Q: The target is a MoaD/ThiS family protein from Thermodesulfobacteriota: MNVQIMCREHQFPPGTKFRAVVELIRQRLAEEPMIKAIKAKTGQDHIVFVLNGRIIREPAYDQTELQEGDDIRWVHPYFGG

The starting binder is an antibody Fv, numbered sequentially along its heavy chain (HC) and light chain (LC): VH: QVQLKESGPGLVAPSQSLSITCTVSGFSLTDYSVHWVRQPPGKGLEWLGVIDDGGDTGYNSALMSRLSINRDNSKSQVFLKLNSLQTDDTAIYYCARQDEDYLGAIAYWGQGTLVTVSA VL: DIQMTQSPASLSASVGETVTITCRASENIYMNLAWYQHKQGKSPQLLVYNLFIWGEGVPSRFSGSGSGTQFSLKINSLQPEDFGSYYCQHDHRSPWTFGGGTKLEIK

This is the structural model for those sequences.
């Protein structure tokens, strides 16, 4: 099934849970300096995932199956001074 | 429509330098990474290097002393240069485009160009 | 550098059979693995990336699996057009090394 991730189309196997996208994105971002710094200070990367315009969080990652045409985005954590 | 095409010398003598030009169309070099891959006769694929959308490069560790990748964004061209050629540098050379930095892979390939290094 | 060890080096199978090709990384590459098909006289074709995402136009009979250091490409119900060579590649960090390849011959 085809889903969009940050406006780019990707074809996932049927039955794929949203958790798979979370894992792919987190591992790709793990080496970014801001993400590393946040994890070192807080123990978490604080990446926010958005599915079809709505924030999605635990435990929904394992309960949500990807659907044809899903629009998936992520937001980097931001710290104001 | 995304296209990449390699143009190389065909036959080159040992100890000289190889220059291959990859001409791209259907996209801007400032938006995508371009990779170089080769396949020697009877052997597998060998990754040579990459130039990313910002112009930064990465190279195969075994070849990095002899290898450079450059580009001319206004001409839509990427250049591969390999110095001090040996006969085992004989291969089909490919340029190919990566789709995106985070989840993308090398999805669009040129047709390849055969380079033979022979006395 | 990360070494990619691919097995078997060659494989013969009949149309309709299911085959599995394996790839081992010398260190943890998480899910940062792609599979390519390369037929003689043609350019390589991306089959699967980020472990299990299909490349454009790739039939669903191809599937990737694994994690960490152990990976597989499964081809269900082999077709005549599936013969050729198959390569795994990691993109965890530069350099992006390929496996040694598997030549699939169909009888």
């Amino acid at each position: 099934m085809n889903v969009q991730i940050m406006c780019r189309e990707h074809q996932f196997p049927p039955g794929t849970k949203f958790r798979a996208v979370v894992e792919l994105i987190r591992q790709r971002l793990a080496e970014e300096p801001m993400i590393k710094a946040i994890k070192a200070k807080t123990g978490q990367d604080h990446i926010v995932f958005v599915l079809n315009g709505r924030i999605i969080r635990e435990p929904a990652y394992d309960q949500t199956e990807l659907q044809e045409g899903d629009d998936i985005r992520w937001v980097h954590p931001y710290f104001g001074g | 429509q995304v296209q990449l095409k390699e143009s190389g010398p065909g036959l080159v003598a040992p100890s000289q330098s190889l220059s291959i030009t990859c001409t791209v169309s259907g996209f801007s070099l400032t938006d995508y990474s371009v990779h170089w891959v080769r396949q020697p006769p009877g052997k597998g694929l060998e990754w040579l290097g990459v130039i990313d959308d910002g112009g930064d490069t990465g190279y195969n560790s075994a070849l990095m002393s002899r290898l450079s990748i450059n580009r001319d964004n206004s001409k839509s061209q990427v250049f591969l240069k390999l110095n001090s050629l040996q006969t085992d540098d004989t291969a089909i050379y490919y340029c190919a485009r990566q789709d995106e930095d985070y989840l993308g892979a090398i999805a669009y390939w040129g047709q390849g160009t055969l380079v033979t290094v022979s006395a | 550098d990360i070494q990619m060890t691919q097995s078997p080096a060659s494989l013969s199978a009949s149309v309709g059979e299911t085959v599995t090709i394996t790839c081992r990384a010398s260190e943890n590459i998480y899910m940062n693995l792609a599979w390519y098909q390369h037929k003689q006289g043609k350019s390589p074709q991306l089959l699967v990336y980020n472990l299990f995402i299909w490349g454009e136009g790739v039939p669903s009979r191809f599937s990737g699996s694994g994690s960490g250091t152990q990976f597989s490409l499964k081809i269900n119900s082999l077709q005549p057009e599936d013969f050729g060579s198959y390569y795994c590649q990691h993109d965890h960090r530069s350099p992006w090394t390929f496996g040694g390849g598997t030549k699939l011959e169909i009888k």

A: Every structure and outcome here is a computed prediction, unconfirmed by experiment.

Q: Following Y to Q at LC position 30 and F to I at LC position 52, how does binding compare with the start?

A: It is predicted to be worse, so the start remains the parent sequence. LC Y30 rests against target Q27, and LC F52 against target F12, P13 and A20. The variant has no reliable placement, leaving the cost of losing each aromatic ring unclear.

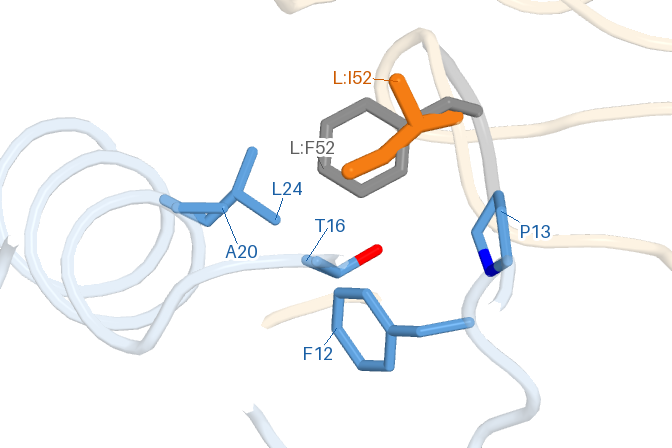
F to I at LC position 52 near target F12, P13 and A20, with the old side chain gray, the new orange and target residues blue. The close-ups each come from a single predicted structure, whose polar contacts are dashed; the description keeps to bonds found in a majority of the models.

Q: Do Y to F at HC position 102 and L to N at HC position 103 improve or worsen binding?

A: They greatly worsen predicted binding, and no clear pose emerges. HC Y102 touches target R28, L29 and W74 and hydrogen-bonds to R28 and E32, while HC L103 lies against target H10, L24 and I25. Removing the hydroxyl or putting an amide on that largely nonpolar patch could be responsible.

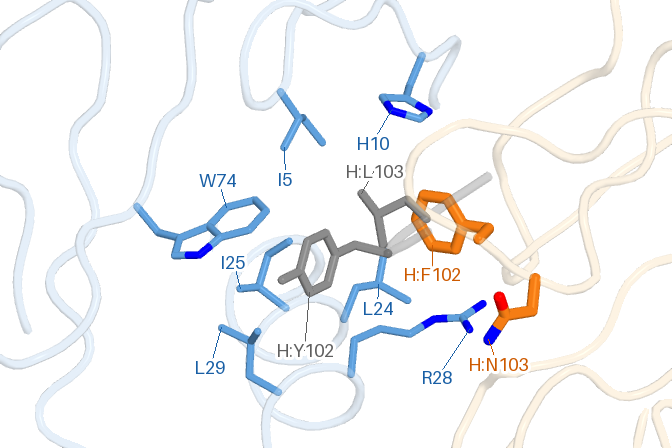
Y to F at HC position 102 and L to N at 103, overlaid on the parent pose near target L24, I25, R28 and W74.

Q: How would L to I at HC position 103 and N to D at LC position 32 change engagement?

A: Modelled engagement weakens sharply, with no dependable pose. Isoleucine branches closer to the backbone and may fit the leucine's patch poorly. LC N32 hydrogen-bonds to target Q27 and R28, and aspartate removes its side-chain donor while adding charge. Either could matter.

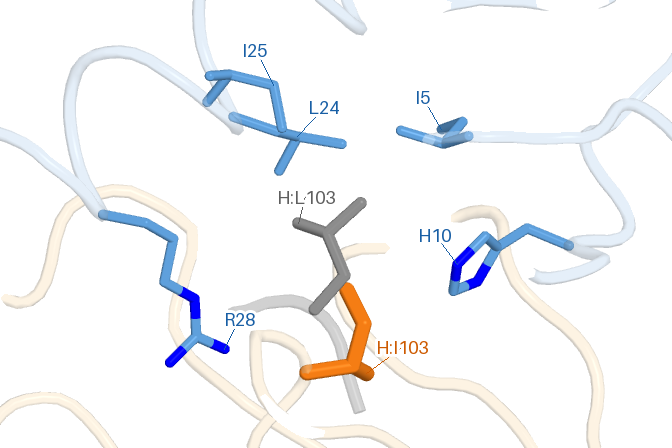
L to I at HC position 103, overlaid on the parent pose near target H10, L24 and I25.

Q: With I to V at LC position 53 and D to N at LC position 91, how does the binder compare?

A: It is expected to bind far worse and cannot be placed reliably. LC I53 contacts target H10, Q11 and F12, and LC D91 forms a salt bridge with target R28. Valine offers less packing surface, and neutral asparagine cannot preserve the charge pairing.

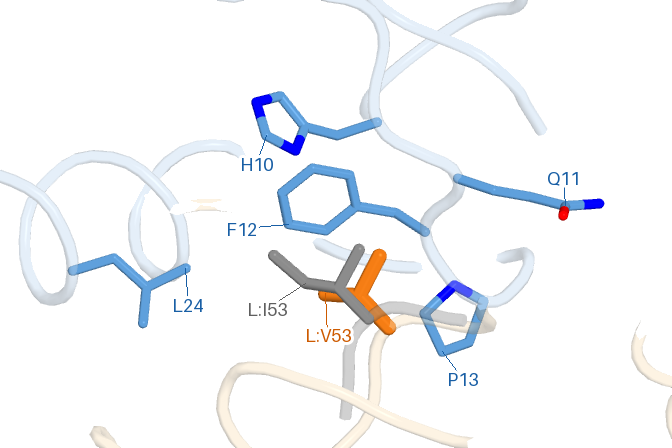
I to V at LC position 53, overlaid on the parent pose near target H10, Q11 and F12.

Q: Do Y to P at HC position 102 and N to S at LC position 32 help or hurt?

A: They improve predicted binding, and both enter the parent sequence. HC P102 keeps the packing and backbone hydrogen bond with target R28 but gives up L29, E32 and W74. LC S32 bonds only to target Q27, while LC D91 gains a backbone hydrogen bond to target R28. Proline may stiffen the loop helpfully, though the mutations' effects cannot be separated.

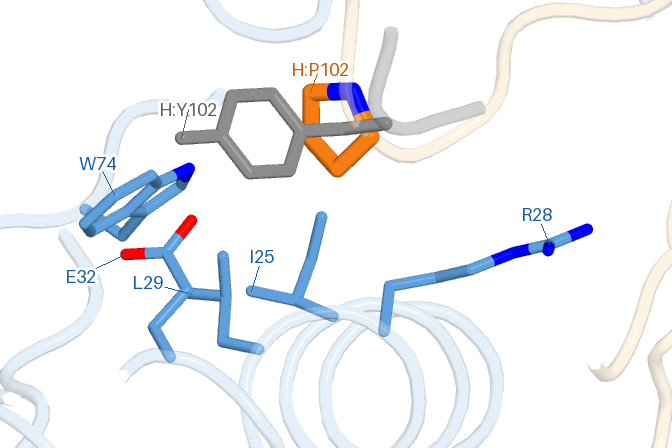
Y to P at HC position 102 near target R28, L29, E32 and W74.

Q: What would Y to D at LC position 49 and D to N at LC position 91 do to engagement?

A: They weaken it greatly in the prediction, leaving no trustworthy pose. LC Y49, a framework residue, both packs against and hydrogen-bonds to target H10. Aspartate probably cannot replace that ring, and the charge facing target R28 is again removed.

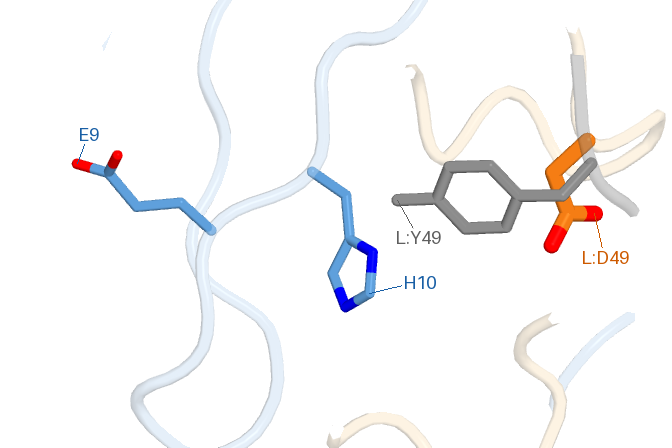
Y to D at LC position 49, overlaid on the parent pose near target E9 and H10.

Q: Following E to W at HC position 100 and N to I at LC position 50, how does binding compare?

A: It is computed to be far worse, with the pose uncertain. HC E100 only grazes target R8, whereas LC N50 touches target L24 and hydrogen-bonds to R28. Isoleucine's side chain cannot make that bond, and tryptophan may be too bulky.

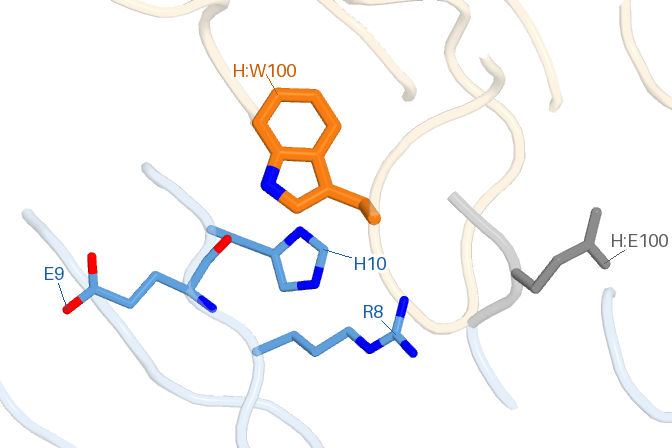
E to W at HC position 100, overlaid on the parent pose near target R8, E9 and H10.

Q: Do D to P at HC position 101 and D to N at LC position 91 improve or worsen binding?

A: They worsen predicted binding, and the binder sits differently. The salt bridges from HC D101 to target R8 and LC D91 to target R28 vanish. HC P101 makes a backbone hydrogen bond to target R57 instead, and LC N91 has no consistent partner. Those acids may help orient the binder.

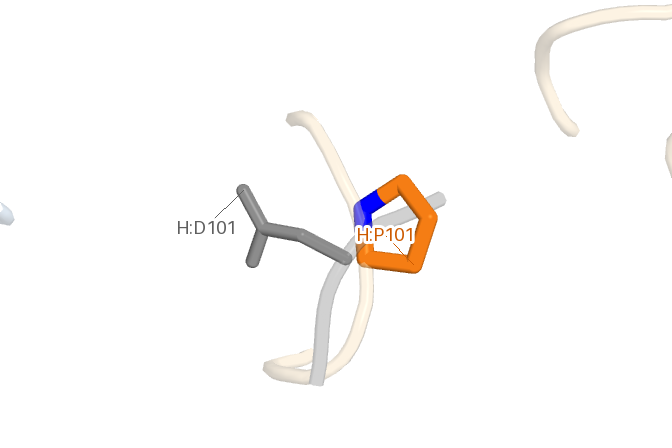
D to P at HC position 101, with the old binder overlaid on the new pose and no target residue near enough to draw.

Q: How would D to E at HC position 99 and L to A at HC position 103 affect engagement?

A: Predicted engagement falls steeply, and no pose is convincing. HC D99 has no stable target contact, so the likelier cause is alanine falling short of target L24 and I25, although glutamate could disturb the loop.

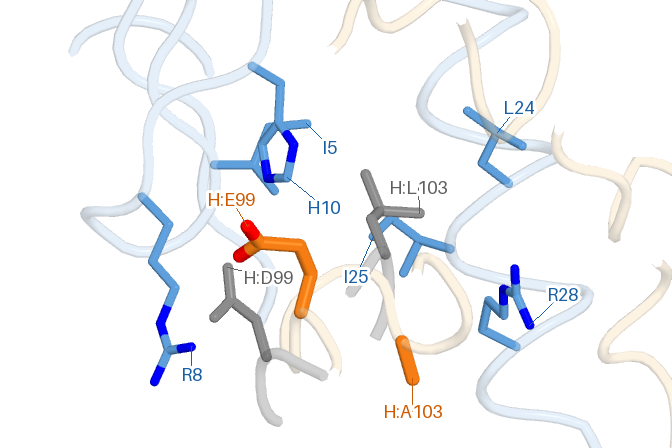
D to E at HC position 99 and L to A at 103, overlaid on the parent pose near target H10, L24 and I25.

Q: With E to D at HC position 100 and F to I at LC position 52, how does the binder compare?

A: It is predicted to bind better, and both mutations carry forward. The shorter HC D100 turns a glancing contact with target R8 into a salt bridge, plausibly the source of the gain. LC I52 preserves packing against target F12 and P13, while HC P102 loses its backbone bond to target R28.

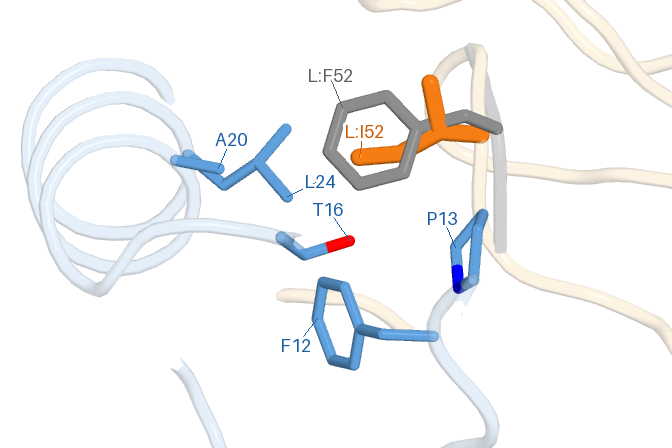
F to I at LC position 52 near target F12, P13 and A20.

Q: Are Y to N at HC position 32 and L to G at HC position 103 helpful or harmful?

A: They greatly harm modelled binding, with no reliable placement. HC Y32 hydrogen-bonds to target R8, which asparagine may not reach. Glycine removes the side chain covering target L24 and I25 and may loosen the loop.

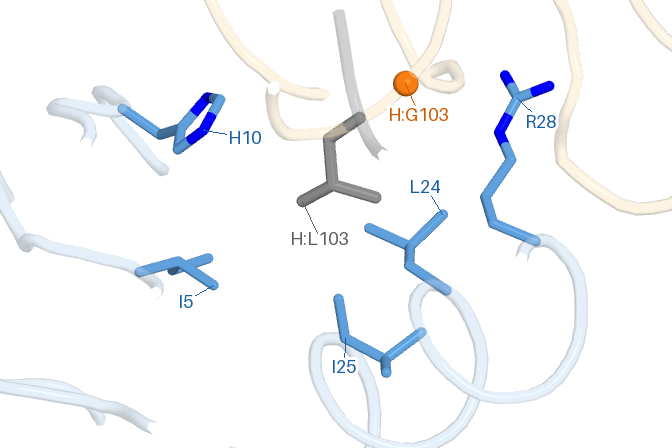
L to G at HC position 103, overlaid on the parent pose near target H10, L24 and I25.

Q: How would L to D at HC position 103 and I to V at LC position 52 change engagement?

A: It is expected to weaken severely, and the pose is unresolved. Burying a charge against target L24 and I25 is probably costly, and valine offers target F12 and P13 less surface.

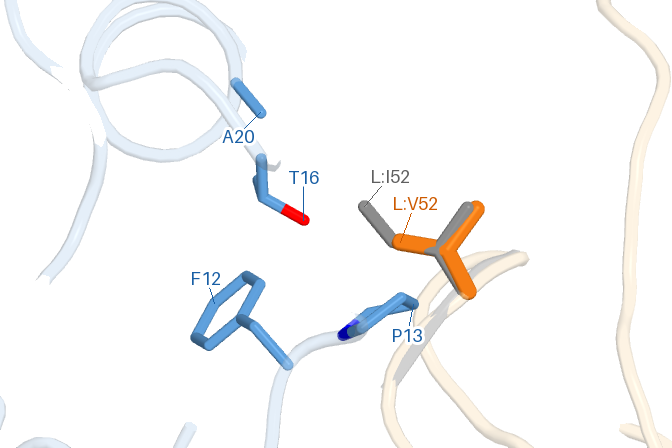
I to V at LC position 52, overlaid on the parent pose near target F12 and P13.

Q: Following I to L at LC position 52 and W to T at LC position 54, how does binding compare?

A: It is predicted to be far worse. LC T54 keeps the backbone-to-backbone hydrogen bond with target Q11 but loses tryptophan's packing across Q11 through P14. LC L52 merely brushes target Q11, P13 and A20. The backbone bond seems insufficient without side chains covering this stretch.

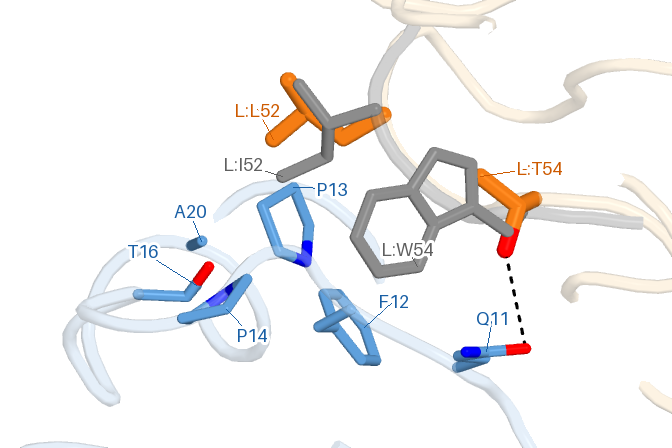
I to L at LC position 52 and W to T at 54 near target Q11, F12, P13 and P14.

Q: Do M to T at LC position 31 and I to R at LC position 53 improve or worsen binding?

A: They make computed binding much worse, with no credible pose. LC M31 leans on target L24 and makes a backbone hydrogen bond to Q27. Threonine may lack its reach, and a long, charged arginine may not fit where LC I53 meets target H10 through F12.

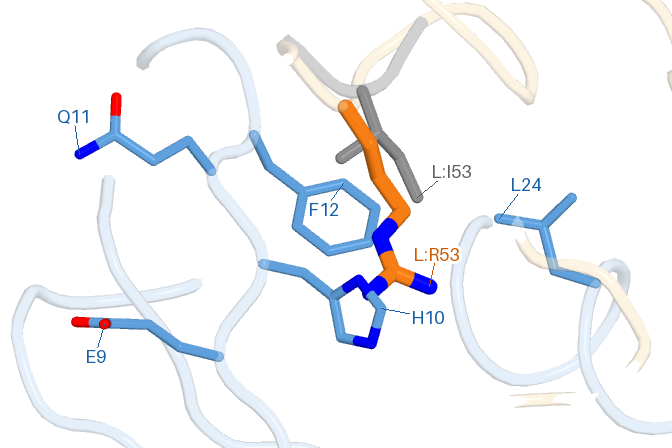
I to R at LC position 53, overlaid on the parent pose near target H10, Q11 and F12.

Q: What would Y to V at HC position 32 and Y to Q at LC position 30 do to engagement?

A: They strengthen predicted engagement and join the parent sequence. HC V32 gives up the hydrogen bond to target R8, and LC Q30 rests against target Q27 as tyrosine does. These contacts do not explain the gain.

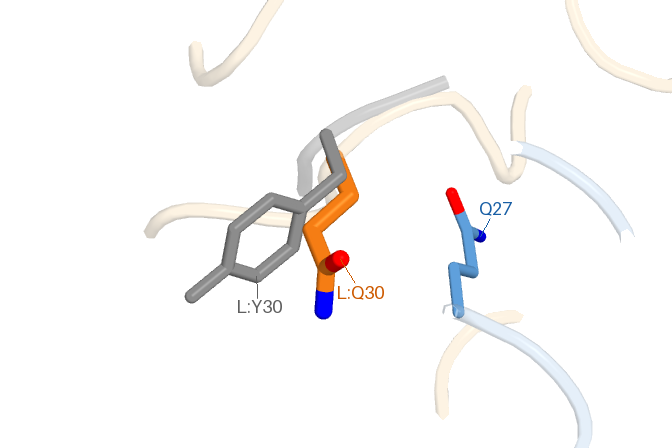
Y to Q at LC position 30 beside target Q27.

Q: With D to L at HC position 101 and P to I at HC position 102, how does the binder compare?

A: It is modelled to bind worse, so the parent sequence stands. HC L101 loses aspartate's packing against target R8 and hydrogen bond to H10, although HC D100 picks up H10. HC I102 touches target R28 and adds a backbone bond there, but loses W74. HC L103 also loses target L24, suggesting a shifted loop.

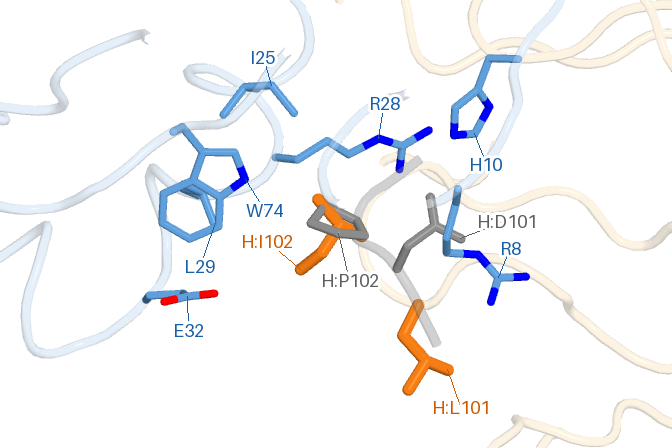
D to L at HC position 101 and P to I at 102 near target R8, H10, R28 and W74.

Q: Which design is best overall?

A: The one carrying HC V32, D100 and P102 with LC Q30, S32 and I52. It has a confidently modelled interface and is predicted to bind far better than the start: VH: QVQLKESGPGLVAPSQSLSITCTVSGFSLTDVSVHWVRQPPGKGLEWLGVIDDGGDTGYNSALMSRLSINRDNSKSQVFLKLNSLQTDDTAIYYCARQDDDPLGAIAYWGQGTLVTVSA VL: DIQMTQSPASLSASVGETVTITCRASENIQMSLAWYQHKQGKSPQLLVYNLIIWGEGVPSRFSGSGSGTQFSLKINSLQPEDFGSYYCQHDHRSPWTFGGGTKLEIK

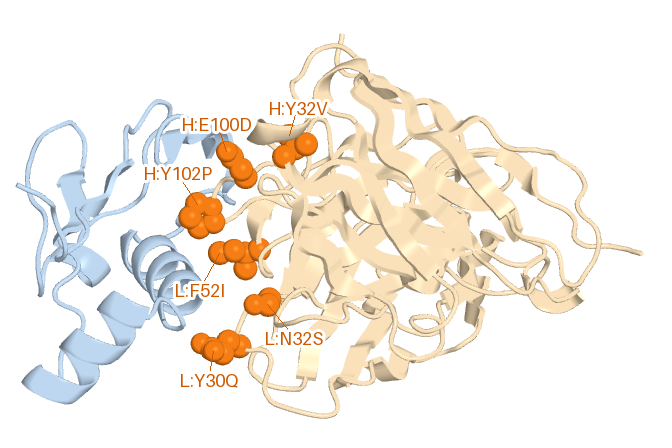
The final complex, with the target pale blue, the binder pale orange and side chains that differ from the start as orange spheres.

Q: What does this target want from a binder?

A: The predictions favor short acids facing its arginines: HC D100 and D101 at target R8, and LC D91 at target R28, supported by hydrogen bonds from LC S32 and N50. They favor nonpolar packing from HC L103 and LC M31 around target L24, LC Y49 against target H10, and LC I52, I53 and W54 around target F12. Proline suits HC position 102, and neither HC position 32 nor LC position 30 needs tyrosine.

They disfavor replacing HC L103, neutralizing LC D91 or shrinking LC W54, though paired mutations make each attribution an inference. LC Q30 and LC I52 show why: they fare worse together in the starting design, yet each appears in a later predicted improvement.